Side-chain edits in a minibinder against an ABM domain-containing protein

The site on this ABM domain-containing protein mixes nonpolar side chains with acidic and basic ones, spread over strands and helices. A binder must cover this uneven surface while leaving its charges and backbone polar groups with suitable partners or access to water.

Target sequence: MSEVAVVALIVAKPGAEAKLLEQLEGIVGPTRSEEGALQYDLHRDLQEPRRFIFIERWASEAALAAHARSAHIDAYKRAAADWIESSEIRVASKVA

Starting binder, 88 residues: DLVEKIEEELRRIGRFKNISEIRDTVERVLRENGIKDMKIPTINLLPDEEDDDGLWYMAYVSFQYRDNGKFMFDLAIVKVRVEDPYLQ

Modelled complex:
């Protein structure tokens, strides 16, 4: 079993929703072009407009690790640092 | 690099009793590197490979902290042994 699923939750500071969204949208294309990126979809929480959700599938642990250290993710972290209130990541293996 | 320091220390220890021991180690490394404003790290263990000495786990360590008001976050990934992966 090599495929890894990820759910990432990112909450914008109040008033920073649009700025954060712009940054999050900007990493979708580059991430989808990474080797091993099987799914990388950005969502907005239906009840909390400041919360954004990535639903991700990676072909391997190595693919996820490379993504986490990629230039576009590194740039995103620096650009978005002032607009993020909190984040959380859950990593899972597919059962069914 | 905090990710490298966390991965090095977890790899050096190599074997943990449970998730709490991994989390305590991560928090210690962060504190030793000057981080005072951190959230409790999230540890996800995925079974990796089994050999005659037991099961290896890929530990996914998500950590967040604030540095001069800036939100910082990262993910460390390291292969370790865990005796009781379900004991928190």
């Amino acid at each position: 079993m090599s495929e890894v699923a990820v759910v990432a939750l990112i909450v914008a500071k109040p008033g920073a929703e649009a700025k954060l969204l712009e940054q999050l949208e900007g990493i979708v294309g580059p991430t989808r072009s990474e080797e091993g990126a099987l799914q990388y979809d950005l969502h907005r929480d239906l009840q909390e407009p400041r919360r954004f959700i990535f639903i991700e599938r990676w072909a391997s642990e190595a693919a996820l690790a490379a993504h986490a250290r990629s230039a576009h993710i590194d740039a995103y972290k620096r650009a978005a640092a002032d607009w993020i209130e909190s984040s959380e990541i859950r990593v899972a293996s597919k059962v069914a | 690099d905090l990710v490298e320091k966390i991965e090095e220390e977890l790899r050096r220890i190599g074997r943990f009793k449970n998730i709490s021991e991994i989390r305590d180690t991560v928090e210690r490394v962060l504190r030793e590197n000057g981080i005072k404003d951190m959230k409790i790290p999230t540890i996800n263990l995925l079974p990796d490979e089994e050999d005659d000495d037991g099961l290896w786990y890929m530990a996914y360590v998500s950590f967040q902290y604030r540095d001069n008001g800036k939100f910082m976050f990262d993910l460390a990934i390291v292969k370790v042994r865990v005796e009781d992966p379900y004991l928190q």

All structures were generated by modelling, and the effects on binding were predicted from them rather than measured. Each variant was made from, and compared with, the best design so far. Edited positions always refer to the binder.

Variant 1. L to F at position 46, in strand 1, was combined with D to N at position 74, in strand 3. L46 had rested against target V4, V91, A92 and S93, and D74 had formed a salt bridge with target K77. The predicted effect was negative, and both edits were dropped. The binder could not be placed reliably, so neither the added bulk nor the lost charge could be singled out.

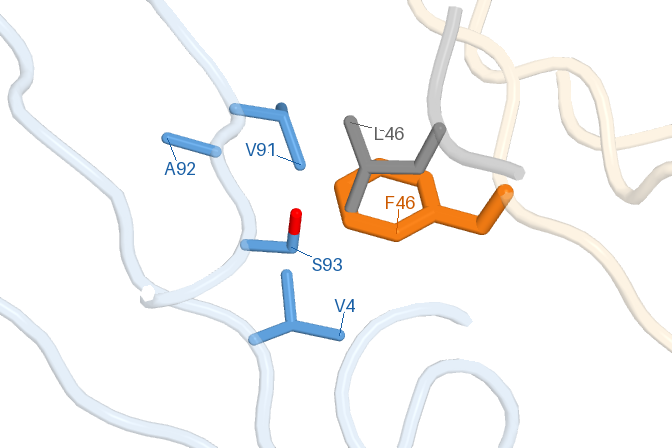
L to F at position 46 near target V4, V91, A92 and S93, with the old side chain gray, the new one orange and target residues blue. These views use one predicted model apiece and draw its polar contacts as dashes; the description keeps to bonds found in a majority of the models.

Variant 2. The edit was R to A at position 66, in strand 2. R66 had hydrogen-bonded to the backbone of target E85 while lying near the like charge of target K13. The edit was predicted to be tolerated but was not kept. A66 had no persistent contact, and relief of repulsion may have offset the lost bond.

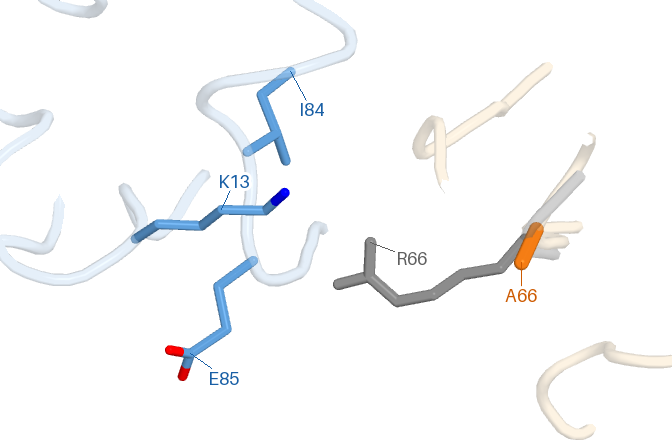
R to A at position 66, with target K13, I84 and E85.

Variant 3. S to F at position 62 replaced a strand 2 serine that had only grazed target I89. The variant was predicted to bind more tightly and became the best design so far. F62 lay against target S87 and I89, and binder Y60 gained contact with target E61. The ring probably buried surface that serine was too small to cover.

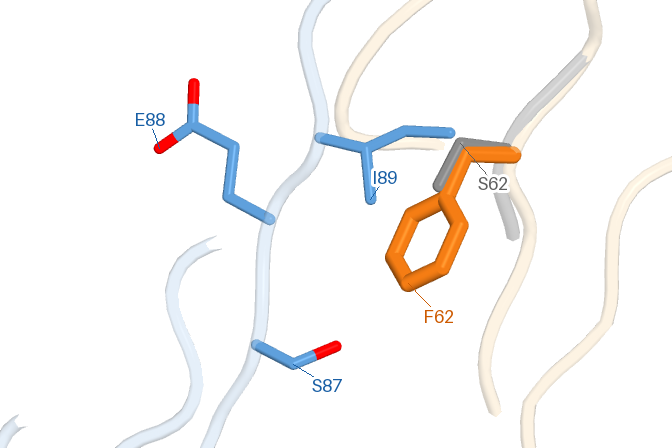
S to F at position 62, with target S87, E88 and I89.

Variant 4. Y to F at position 60 removed the hydroxyl from a strand 2 ring touching target E61, L64 and V91. The modelled interaction got stronger, and the edit was carried forward. F60 kept all three partners, binder F62 reached target E88, and binder Q64 and R66 gained hydrogen bonds to the backbone of target S87 and I84, respectively. The hydroxyl may have been costly to bury beside nonpolar groups.

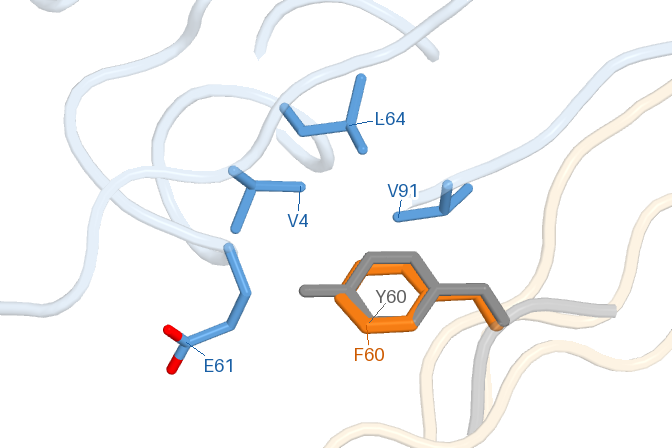
Y to F at position 60, with target V4, E61, L64 and V91.

Variant 5. K to A at position 39 shortened a loop residue in marginal contact with target S86. Predicted binding was essentially unchanged, and K39 stayed. A39 made no lasting contact, suggesting that the lysine had contributed little.

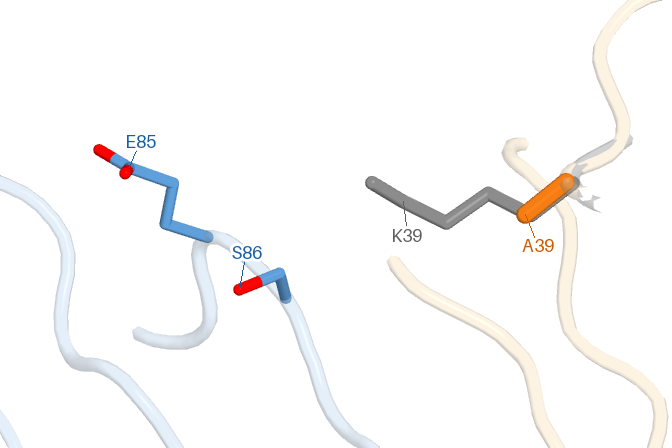
K to A at position 39, with target E85 and S86.

Variant 6. M to R at position 58 introduced a positive charge in strand 2, where methionine had leaned on target E61. This was predicted to destabilize the complex and was not retained. R58 nevertheless kept that contact and added a salt bridge to target E61. The ion pair may not have repaid the cost of stripping water from both charges.

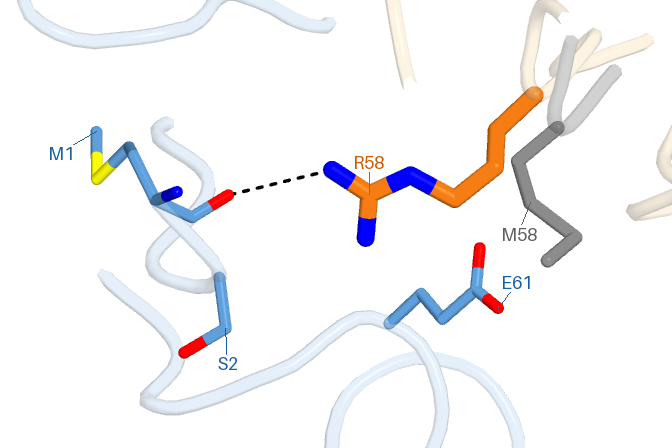
M to R at position 58, with target M1, S2 and E61.

Variant 7. The edit was R to N at position 66. The arginine, still near target K13, by now hydrogen-bonded to the backbone of target I84 and E85. The predicted effect was neutral, and R66 remained. N66 held no stable contact, which implied, as alanine had, that the arginine offered little net benefit.

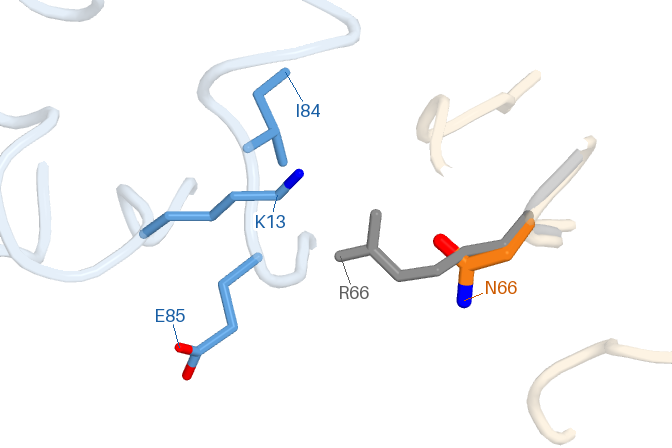
R to N at position 66, with target K13, I84 and E85.

Variant 8. F to L at position 62 accompanied I to R at position 77, in strand 3. F62 had covered target S87, E88 and I89, and I77 had touched target A65. The pair was predicted to be severely damaging and was discarded. No dependable bound arrangement emerged. Either losing the ring or putting a charge at a nonpolar contact could have been responsible.

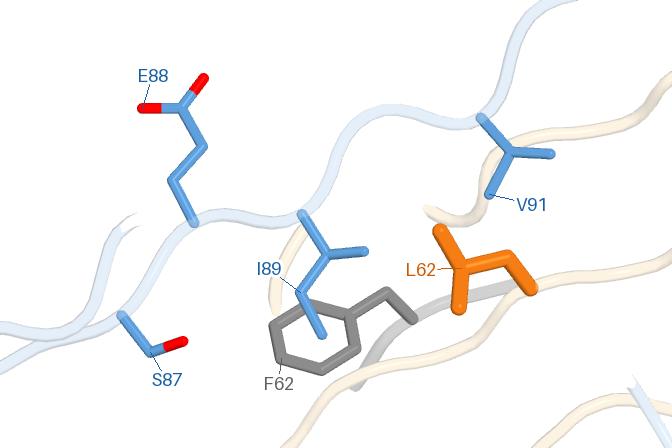
F to L at position 62, with target S87, E88, I89 and V91.

Variant 9. F to W at position 71 enlarged a ring in strand 3. F71 had nestled against target I84, S86 and S87 and shared a backbone-to-backbone hydrogen bond with target A81. The variant was predicted to bind more weakly and was set aside. W71 merely brushed target A81, and binder R66 lost its hydrogen bonds, although others formed elsewhere. The indole was probably a poor match for the available space.

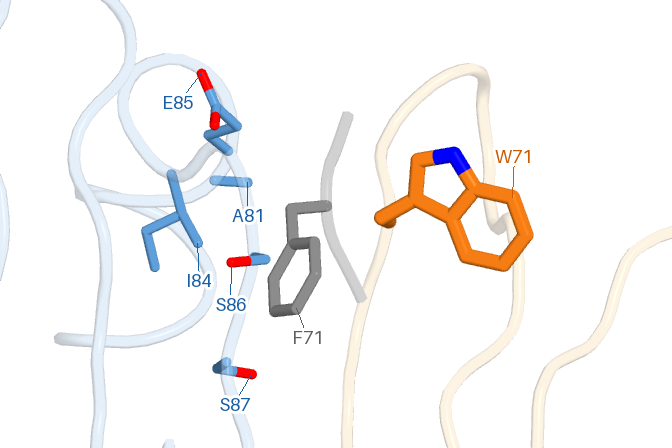
F to W at position 71, with target A81, I84, S86 and S87.

Variant 10. V to L at position 3 lengthened a helix 1 residue that had scarcely reached target R69. The modelled interaction stayed about the same, and the edit was not adopted. L3 did rest against target R69, but binder L75 lost contact with target A68, possibly cancelling any gain.

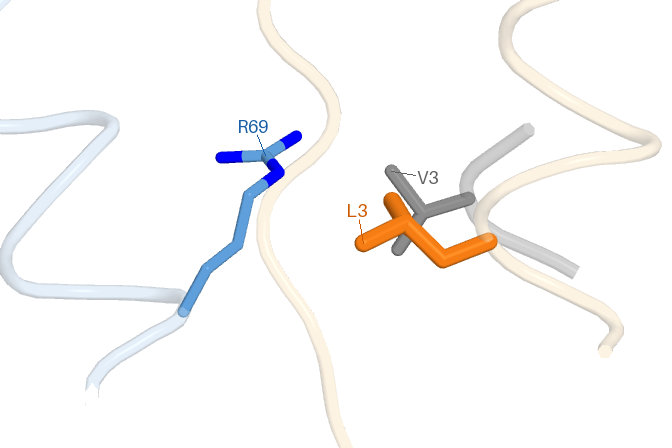
V to L at position 3, with target R69.

Variant 11. F to I at position 71 was paired with F to Y at position 73, also in strand 3. F71 had engaged target A81, I84, S86 and S87, while F73 had lain against target Y76 and K77. The predicted effect was strongly negative, and neither edit was kept. I71 only skimmed target A81, and Y73 moved to target S86 and S87. This suggested a displaced strand, though neither edit was isolated as the cause.

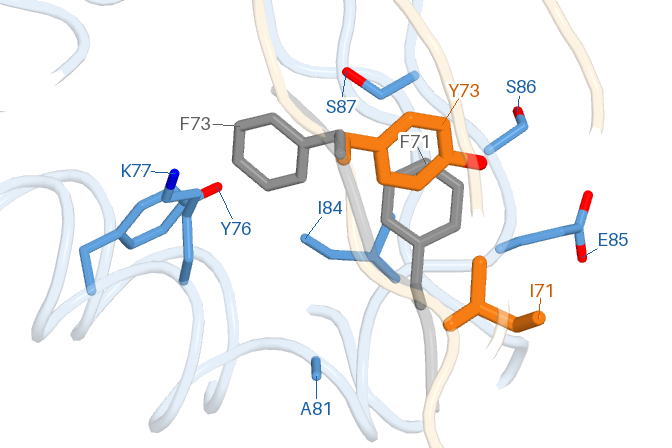
F to Y at position 73 and F to I at position 71, with target Y76, K77, A81, I84, S86 and S87.

Variant 12. F to N at position 71 put a small amide in place of the ring contacting target I84, S86 and S87. The modelled interaction got much weaker, so F71 stayed. N71 hydrogen-bonded to the backbone of target I84, but the ring's packing and the bond to target A81 disappeared. The new polar contact apparently could not replace a closely fitting nonpolar group.

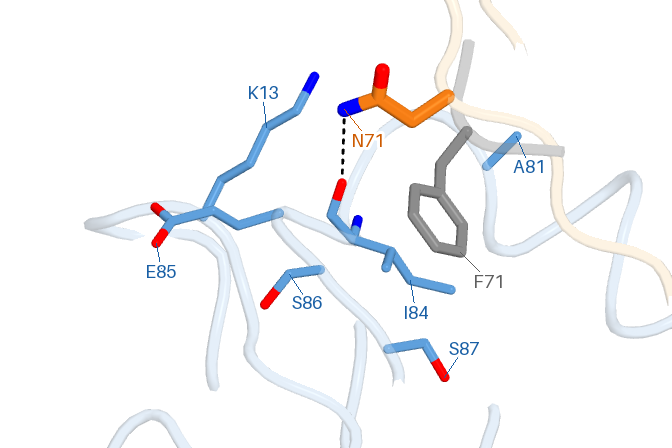
F to N at position 71, with target A81, I84, S86 and S87.

Variant 13. Q to S at position 64 shortened a strand 2 residue that had hydrogen-bonded to the backbone of target S87. The edit was predicted to be advantageous and entered the best design so far. S64 had no consistent target partner, so the contacts did not explain the gain.

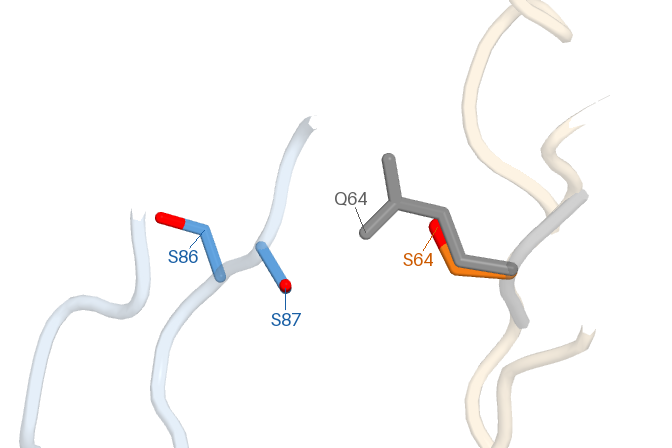
Q to S at position 64, with target S86 and S87.

Variant 14. S to K at position 20 added a charge in helix 2, where serine had made no sustained target contact. It was predicted to be tolerated but was not carried forward. K20 likewise found no partner, presumably lying too far from the interface to matter.

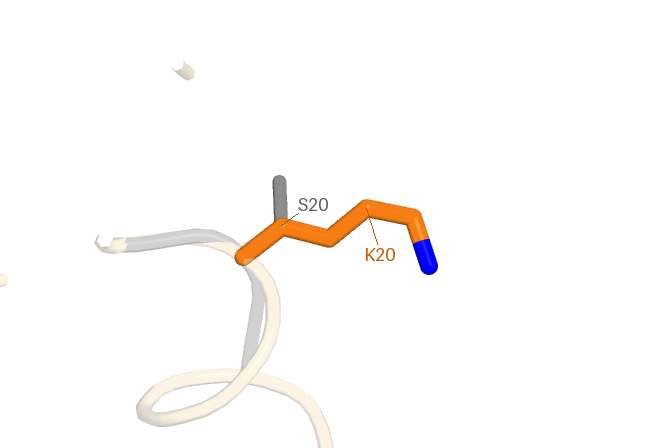
S to K at position 20, with no target residue near enough to be drawn.

Variant 15. F to V at position 73 exchanged the ring lying against target Y76 and K77 for a short, branched side chain. This was predicted to destabilize the complex greatly, and F73 was retained. The binder's placement was too uncertain to assign contacts. Valine probably could not span the surface that the ring had covered.

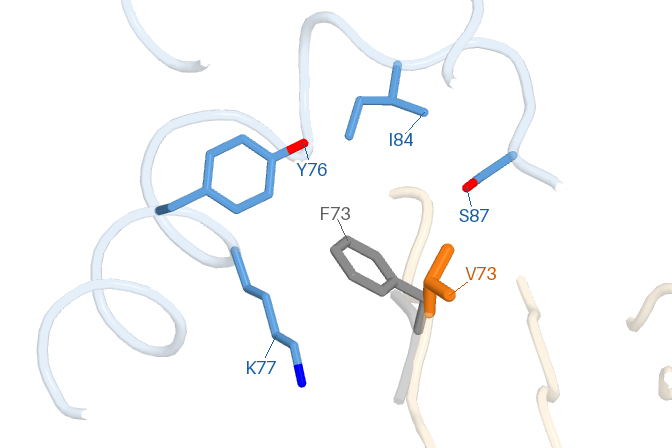
F to V at position 73, with target Y76, K77, I84 and S87.

Variant 16. L to I at position 46 came with F to P at position 71. L46 by then only grazed target V4 and S93, whereas F71 touched target I84 through S87 and bonded to the target A81 backbone. The variant was predicted to bind far more weakly and was dropped. I46 contacted target V91 and A92, but P71 hardly reached target A81 and I84. Proline lacks both an aromatic ring and a backbone NH, a plausible cause that the paired edits left unproven.

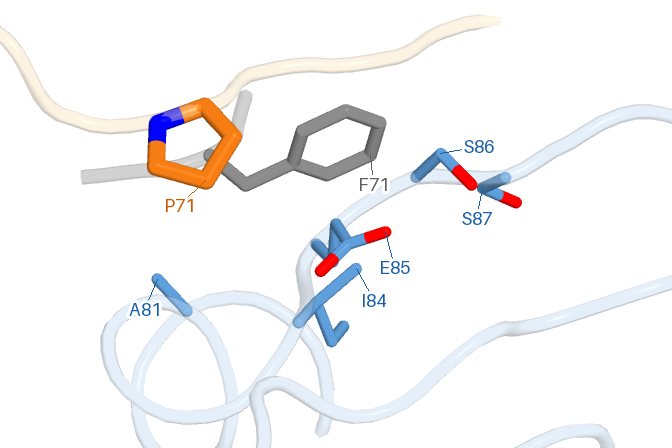
F to P at position 71, with target A81 and I84 through S87.

Variant 17. V to Y at position 3 was combined with T to N at position 42, in a loop. V3 had lightly touched target R69, and T42 had skimmed target E88, I89 and R90. The predicted effect was positive, and both edits were kept. Y3 lay against target R69 and hydrogen-bonded to it, while N42 bonded to the backbone of target I89 and contacted target R90. Binder P41 also settled against target E88. Either edit, or both, could have supplied the gain.

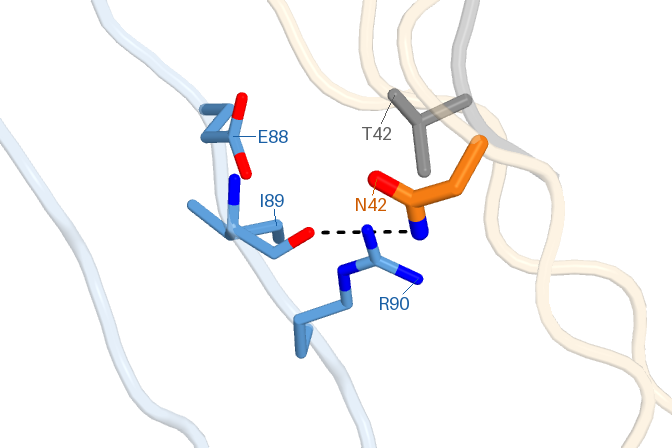
T to N at position 42, with target E88, I89 and R90.

Variant 18. P to V at position 41 replaced the loop proline resting on target E88. The modelled interaction got weaker, and P41 stayed. V41 preserved that contact, but binder N42 lost its packing against target R90. Proline's restricted backbone may have helped to position its neighbour.

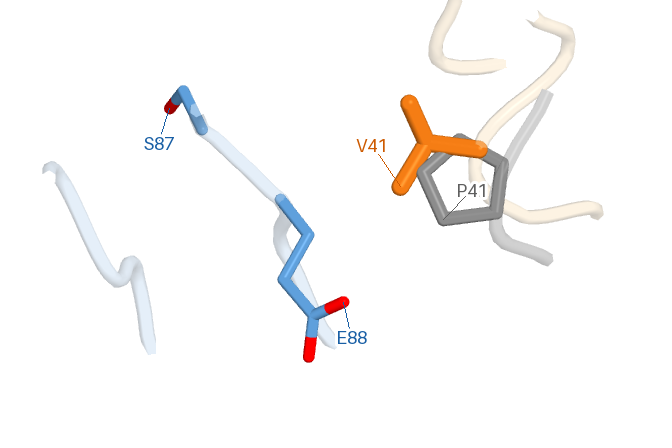
P to V at position 41, with target S87 and E88.

The best design overall was variant 17, which carried V to Y at position 3, T to N at position 42, Y to F at position 60, S to F at position 62 and Q to S at position 64. It was predicted to bind far more tightly than the starting design, and its interface was modelled with confidence.

Final binder: DLYEKIEEELRRIGRFKNISEIRDTVERVLRENGIKDMKIPNINLLPDEEDDDGLWYMAFVFFSYRDNGKFMFDLAIVKVRVEDPYLQ

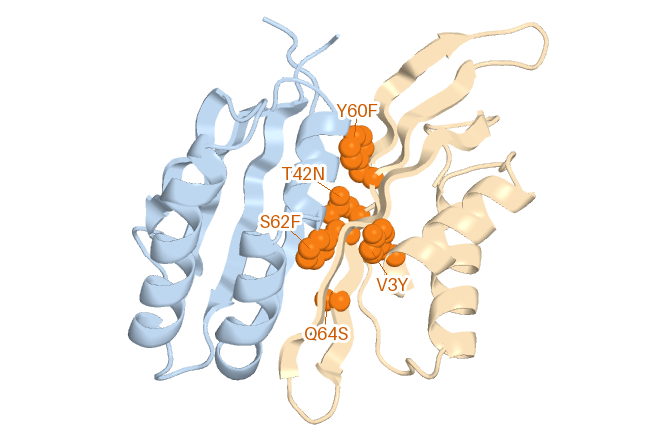
The final complex, with the target pale blue, the binder pale orange and side chains that differ from the start as orange spheres.

The predictions favored an interface carried by four binder phenylalanines: F60 against target E61, L64 and V91; F62 against target S87 through I89; F71 against target I84 through S87; and F73 against target Y76 and K77. Around these, they favored a small serine at position 64, methionine over arginine at 58 and proline over valine at 41. Hydrogen-bonding residues, tyrosine at 3 and asparagine at 42, were favored as a pair. Binder positions 20, 39 and 66 were indifferent to the edits tried.

The predictions argued against replacing binder F71, whose backbone bond to target A81 vanished in every variant that altered it, and against shrinking binder F73. They also cautioned against judging a design by its polar contacts alone, since predicted binding weakened with a new salt bridge at position 58 and strengthened with a lost hydrogen bond at position 64.